# Designing a minibinder against a charged face of a CdiI immunity protein

How do you grip a surface that offers plenty of charge and little grease? That is the problem posed by this site on the CdiI immunity protein domain-containing protein from Luteitalea sp. Carboxylates, glutamines, histidines and arginines line its helices and loops, and covering such groups means replacing the water around them.

Target sequence: MRSRKARTQGKRRRAKPVLVAVFPELTQVLQGYLHEDFGIEHGSAHEAIAAYRADASDEERARFNREVGRFLRMVHGARISAIRRILARDFRSAWAPRSVAELRSVLFDREDESKSL

The starting design, an 89-residue minibinder: MSPEEFLERAEKKIEEAKKLPAEERLKALKKILVEIGQDYLDFKLSLAFVPEEKREEAKKRFSKEFVERIALAKELIKEAKEEIKKQKQ

Here is the predicted structure of the unmutated complex.
């Protein structure tokens, strides 16, 4: 029996430190750039991150990079389904990466450099 | 809260933030951006309770307005950052 509903459904009010307070710059990116219709506004998740990086100050970009590193360490070894739950429940993010590889690629923005030749 | 009420609240908060000095305005606008994103997610999740054949119409009616408010907040944040940078020259 697949227990997806039992695993995550409706139980969390506040179980851990508020992650949005620990990850303020990542929260800004998840809410303002990777919002529900980021594909319409930006075209893709990679393009949304590129737009953030273009809009951000040097200090904000540095903070974002540190926060991404911390986030990826926090979820290291987790299944993508668990990571999607953290993003949806703790960050209230509309972005649901399909794989850990996509998660890393988007947040580090490495594939845009490859595609730009 | 209805999508109309979410959008009215966002517009009111943005207009109030515009009256603040640049550093305070930046902080307020960043909070507003997060709130709009969360309200938009709540709106989209609420569509699950709308009959499937009517979901696209309900979505279309409000999604453009939410995206426009998000884009406006991002533009105003950018302007506030530019103003702060000039004040530090």
């Amino acid at each position: 029996m697949r227990s997806r509903k039992a695993r995550t459904q409706g139980k969390r009010r506040r179980a851990k430190p508020v992650l949005v307070a620990v990850f303020p710059e990542l929260t800004q990116v998840l809410q303002g750039y990777l919002h529900e219709d980021f594909g319409i506004e930006h075209g893709s998740a990679h393009e949304a991150i590129a737009a953030y990086r273009a809009d951000a100050s040097d200090e904000e970009r540095a903070r974002f990079n540190r926060e991404v590193g911390r986030f990826l360490r926090m979820v290291h070894g987790a299944r993508i389904s668990a990571i999607r739950r953290i993003l949806a429940r703790d960050f209230r993010s509309a972005w649901a990466p399909r794989s850990v590889a996509e998660l890393r690629s988007v947040l580090f923005d490495r594939e845009d450099e490859s595609k730009s030749l | 809260m209805s999508p109309e009420e979410f959008l009215e609240r966002a517009e009111k908060k943005i207009e109030e933030a515009k009256k603040l000095p640049a550093e305070e305005r930046l902080k307020a606008l960043k909070k507003i951006l997060v709130e709009i994103g969360q309200d938009y997610l709540d709106f989209k999740l609420s569509l699950a309770f709308v009959p499937e054949e009517k979901r696209e119409e309900a979505k279309k009616r409000f999604s453009k307005e939410f995206v426009e408010r998000i884009a406006l907040a991002k533009e105003l944040i950018k302007e506030a950052k530019e103003e702060i940078k000039k004040q530090k020259q």

The binder meets the target through its helices 2 and 3. All structures and binding outcomes here are computed, and none is measured. Each variant is built on the current lead and compared with it.

## Helix 2 and the target's Arg92 region

For glutamine 38 to alanine, the predicted binding verdict is strongly unfavorable. This helix 2 position keeps its backbone hydrogen bond to target Gln31 and even gains contact with Arg92, so the contacts don't explain the drop. The starting design stays.

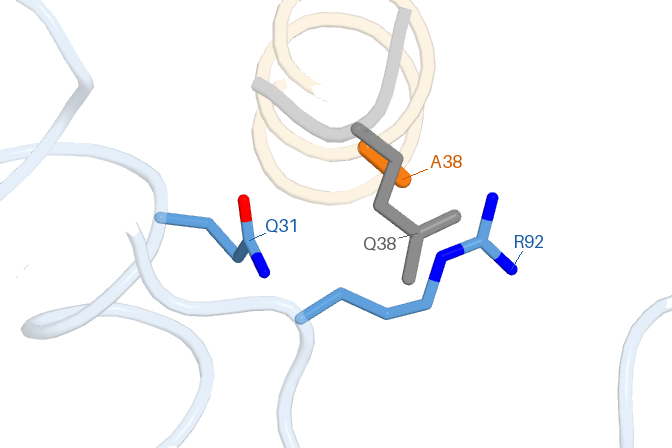
Glutamine 38 to alanine near target Gln31 and Arg92, with the old side chain gray, the new one orange and target residues blue. The close-ups each come from a single predicted structure, whose polar contacts are dashed; some don't hold up in repeat predictions, and the text doesn't count them.

When leucine 41 to arginine is modeled, the complex is stabilized. On helix 2, leucine only rests against target Arg92. Arginine keeps that contact, forms a salt bridge with Glu36 and hydrogen-bonds to the Ser93 backbone. A polar tip probably suits these loops better than bare hydrocarbon. This becomes the current lead.

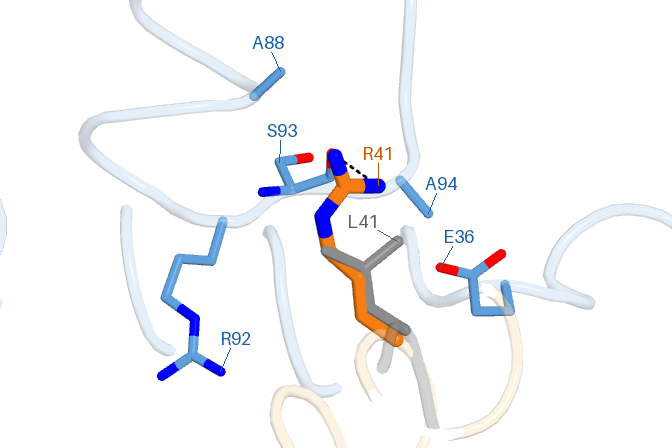
Leucine 41 to arginine, with target Glu36, Ala88, Arg92, Ser93 and Ala94.

Once valine 34 to methionine and arginine 41 to lysine are in the sequence, expected affinity is much lower. On helix 2, methionine trades target Thr27 for Gln31 while still touching Gln28. Lysine only grazes arginine's partners, losing the salt bridge and hydrogen bond. Either mutation could be responsible, and neither is kept.

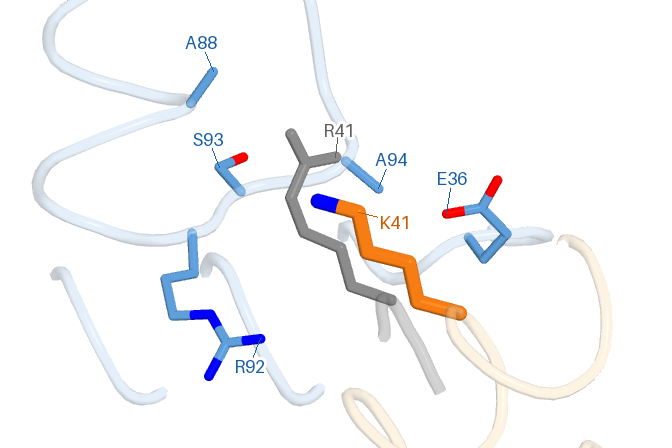
Arginine 41 to lysine, with target Glu36, Ala88, Arg92, Ser93 and Ala94.

Predicted binding under glutamine 38 to glutamate plus alanine 71 to lysine is improved. Glutamate retains glutamine's contacts and adds a salt bridge to target Arg92. On helix 3, lysine lies against target Glu41, which alanine hardly reaches. Both charges complement their neighbors, though the credit can't be divided. The pair joins the current lead.

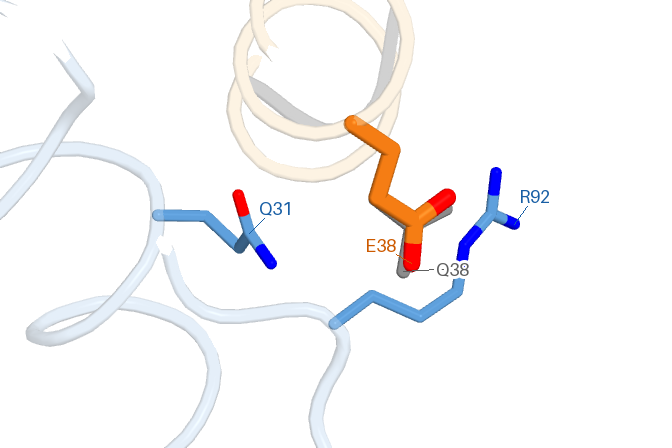
Glutamine 38 to glutamate, with target Gln31 and Arg92.

## Along the target's Gln28 helix and acidic loop

Swapping valine 67 to proline is predicted to leave a weaker binder. Proline sits closer against target Asp37 than valine does, but it lacks the backbone NH that a helix uses, so strain in helix 3 is a plausible cost. Valine stays.

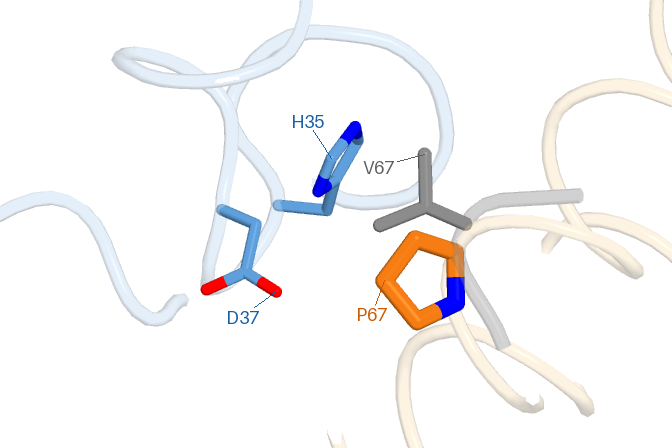
Valine 67 to proline, with target His35 and Asp37.

For valine 34 to glutamine with lysine 71 to methionine, the computed verdict is unfavorable. Glutamine keeps valine's contact with target Thr27 but loses Gln28 and Gln31. Methionine still touches target Glu41, now without a complementary charge. Either change might matter, and both are dropped.

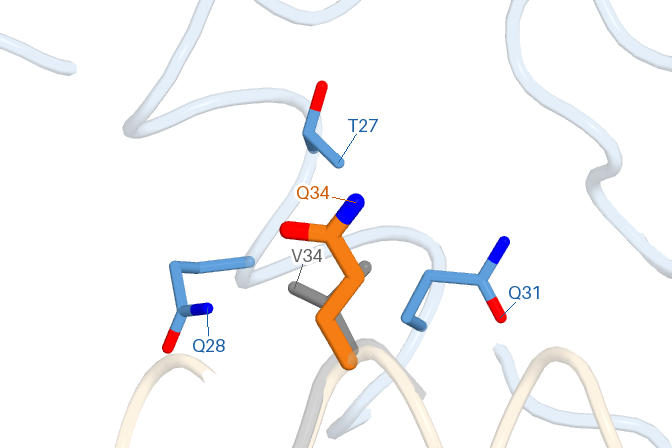
Valine 34 to glutamine, with target Thr27, Gln28 and Gln31.

When lysine 74 to proline is modeled, the complex is severely destabilized. From helix 3, lysine touches target Gly32 and Tyr33, hydrogen-bonds to the Gly32 backbone and His42, and pairs with Glu41. The variant cannot be placed reliably on the target. Proline probably both removes that network and distorts the helix, and it is discarded.

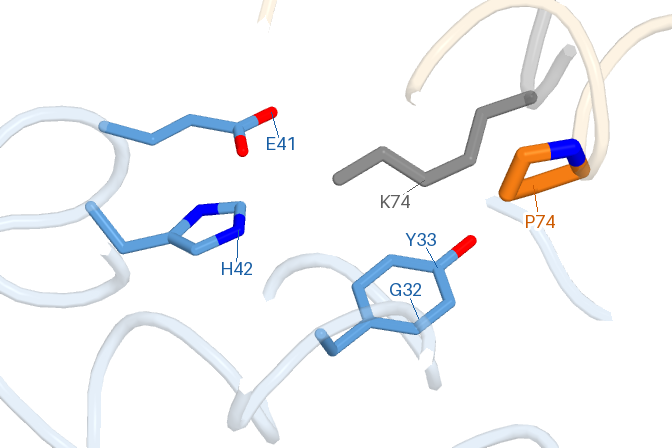
Lysine 74 to proline, with target Gly32, Tyr33, Glu41 and His42.

With glycine 37 to serine in helix 2, expected affinity is lower. Glycine scarcely meets target Gln31, whereas serine hydrogen-bonds to it, including to its backbone. However, binder Glu38 loses Gln31, and binder Val34 loses Gln28. The spot may be too tight for a side chain, so glycine stays.

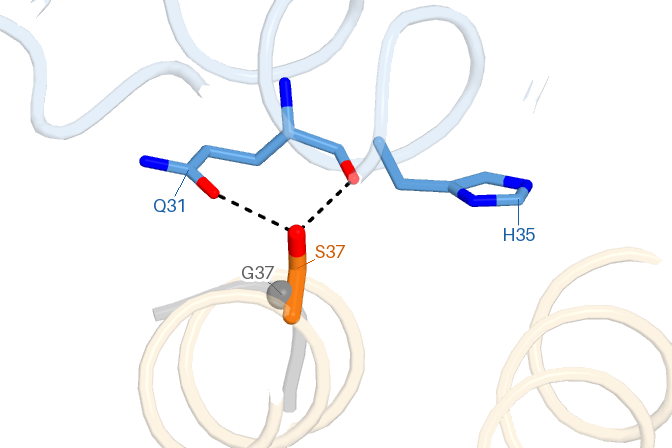
Glycine 37 to serine, with target Gln31 and His35.

Modeled binding under arginine 41 to aspartate is roughly preserved. In the current lead, arginine touches target Ala88 and Arg92 and hydrogen-bonds to the Ser93 backbone. Aspartate instead forms a salt bridge with Arg92, suggesting that this mixed patch can accommodate either charge. Binder Val34 and Glu38 lose the same contacts as with serine 37, so those losses alone need not be costly. Arginine is retained.

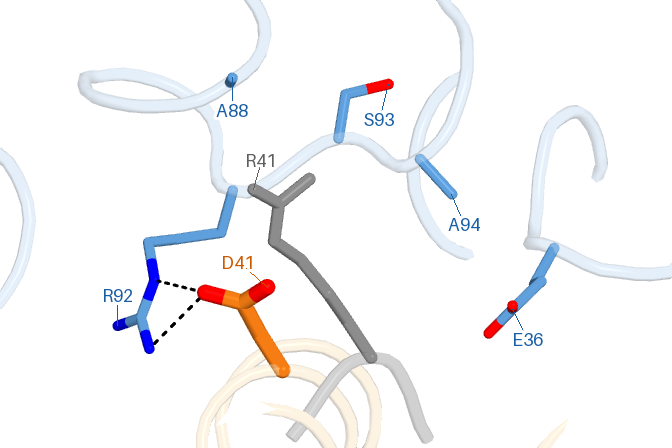
Arginine 41 to aspartate, with target Glu36, Ala88, Arg92, Ser93 and Ala94.

Swapping tyrosine 40 to asparagine is predicted to give a stronger binder. Like tyrosine, asparagine touches target Glu36 and hydrogen-bonds to Asp37, but it no longer lies across Asp37. Binder Ser63 now also bonds to Asp37, and binder Lys30 gains a salt bridge to Glu25 and a backbone hydrogen bond to Gln28. A smaller donor on helix 2 may let the acidic loop settle better. This is the new current lead.

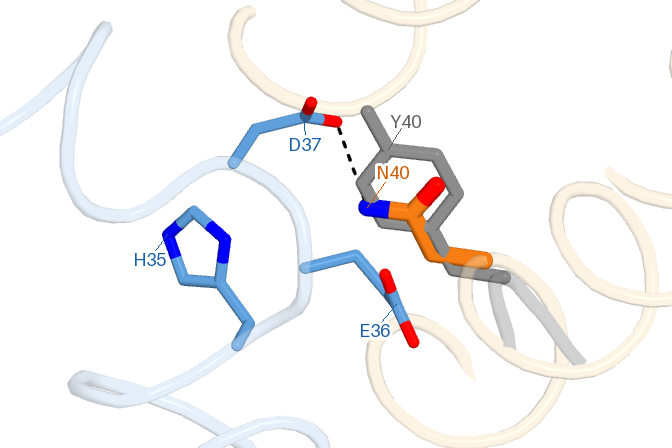
Tyrosine 40 to asparagine, with target His35, Glu36 and Asp37.

## Helix 2 at positions 30, 34 and 41

For lysine 30 to leucine, the predicted verdict is strongly unfavorable. Lysine forms salt bridges with target Glu25 and Glu60, plus a backbone hydrogen bond to Gln28. Leucine merely touches Gln28. Losing the charge pairing apparently outweighs any relief from repulsion by nearby target Arg63. Lysine stays.

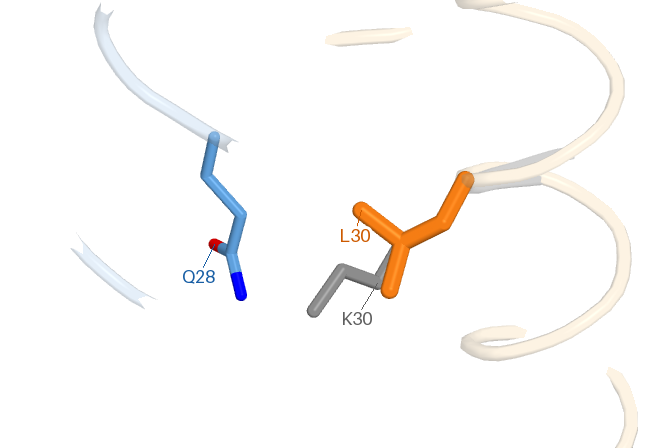
Lysine 30 to leucine beside target Gln28, with the old binder laid onto the new pose.

When valine 34 to isoleucine is modeled, the complex is essentially unaffected. Both branched side chains rest against target Gln28 and Gln31, so the extra carbon seems to add little. Binder Lys30 loses its bridge to Glu25 without evident cost. The current lead keeps valine.

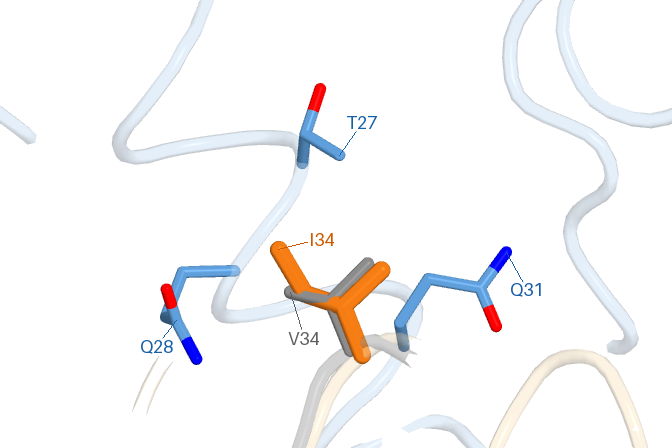
Valine 34 to isoleucine, with target Thr27, Gln28 and Gln31.

Once arginine 41 to proline is introduced, expected affinity is far lower. Arginine here contacts target Glu36 and Arg92 and hydrogen-bonds to the Ala88 backbone, while the variant yields no trustworthy binding arrangement. Since aspartate is tolerated, disruption of helix 2 is a likelier cause than loss of positive charge. Arginine remains.

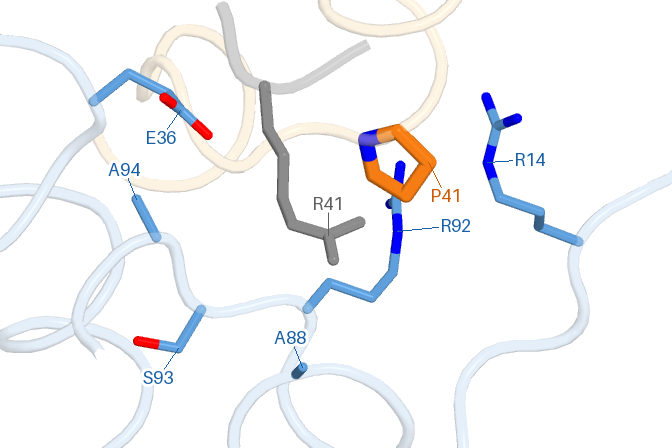
Arginine 41 to proline, laid onto the earlier design's pose, with target Arg14, Glu36, Ala88, Arg92, Ser93 and Ala94.

## Helix 3 opposite the target's Glu41

Predicted binding under valine 67 to isoleucine is about the same. Both residues lie against target Asp37, Ile40 and Glu41, and the similar shapes appear interchangeable. The current lead is unchanged.

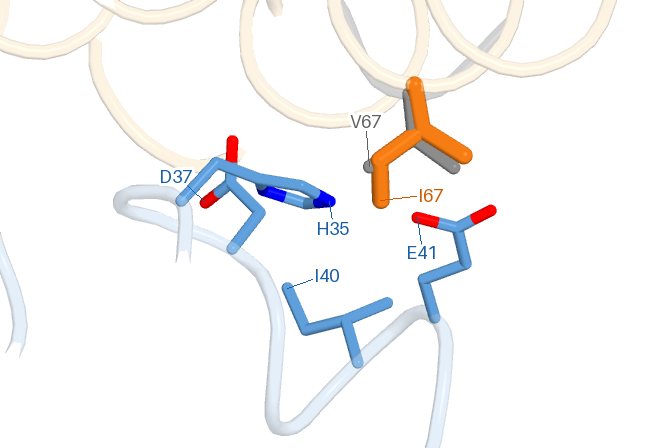
Valine 67 to isoleucine, with target His35, Asp37, Ile40 and Glu41.

Swapping lysine 74 to asparagine is expected to leave a much weaker binder. Asparagine still hydrogen-bonds to the target's Gly32 backbone, but loses Tyr33, Glu41 and His42, and binder Lys30 also sheds polar contacts. A short, neutral donor seems unable to replace lysine's reach and charge, so lysine is kept.

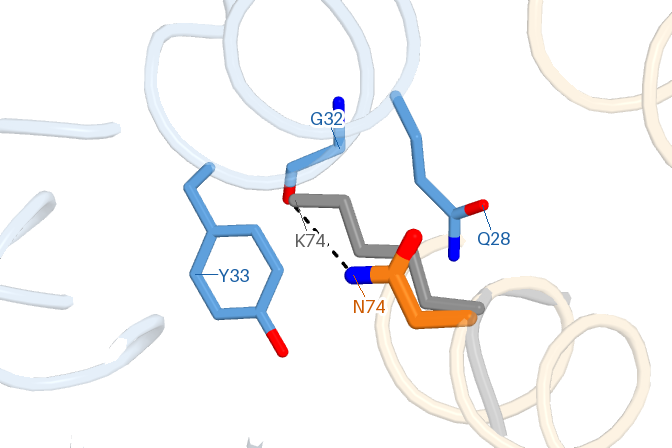
Lysine 74 to asparagine, with target Gln28, Gly32 and Tyr33 and the old binder laid onto the new pose.

For valine 67 to tyrosine with lysine 74 to isoleucine, the computed verdict is strongly unfavorable. Tyrosine touches the same target residues as valine. Isoleucine keeps Tyr33 but none of lysine's polar interactions. That loss fits the other position 74 variants, although tyrosine's bulk could contribute. Neither is carried forward.

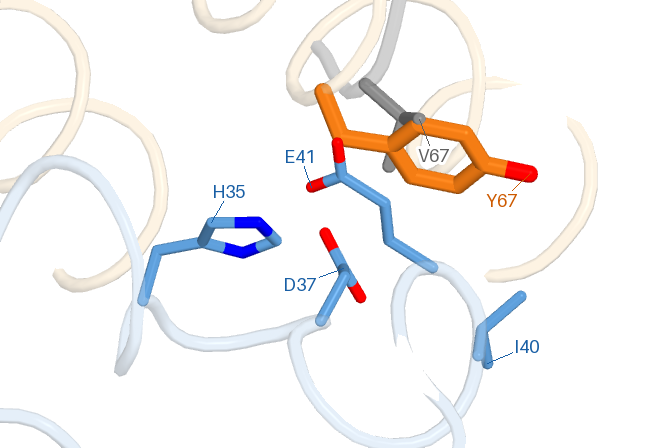
Valine 67 to tyrosine, with target His35, Asp37, Ile40 and Glu41.

## The whole interface

The best design overall carries Glu38, Asn40, Arg41 and Lys71. It is predicted to bind far better than the starting design, and its interface is modeled with confidence.

Final sequence: MSPEEFLERAEKKIEEAKKLPAEERLKALKKILVEIGEDNRDFKLSLAFVPEEKREEAKKRFSKEFVERIKLAKELIKEAKEEIKKQKQ

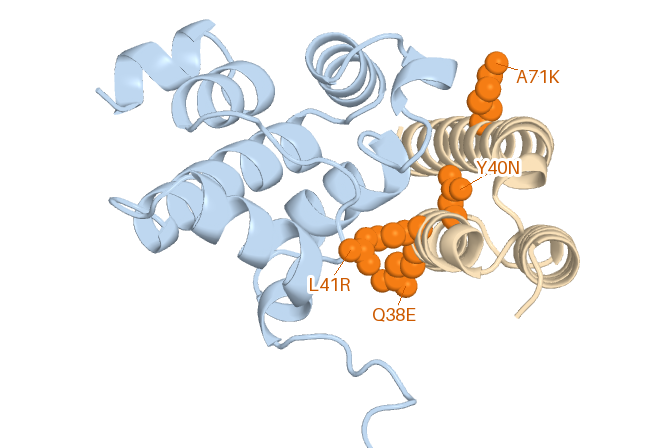
The final complex, with the target pale blue, the binder pale orange and side chains that differ from the start as orange spheres.

The predictions favor long, positively charged side chains at binder positions 30 and 74. Lys30 reaches target Glu60 and, less critically, Glu25, while Lys74 links Gly32, Glu41 and His42. They also favor a compact hydrogen-bond donor at 40 facing target Asp37, and, as a pair, glutamate at 38 facing Arg92 with lysine at 71 facing Glu41. Position 41 does well with a polar group that engages the Arg92 region, whether arginine or aspartate. Valine or isoleucine suits 34 and 67, and glycine is preferred to serine at 37.

The modeling argues against proline in these helices, trimming position 38 to alanine, and neutral replacements for Lys30 or Lys74. An added contact is not enough to make a variant better, so check its effect on the helix and its neighbors too.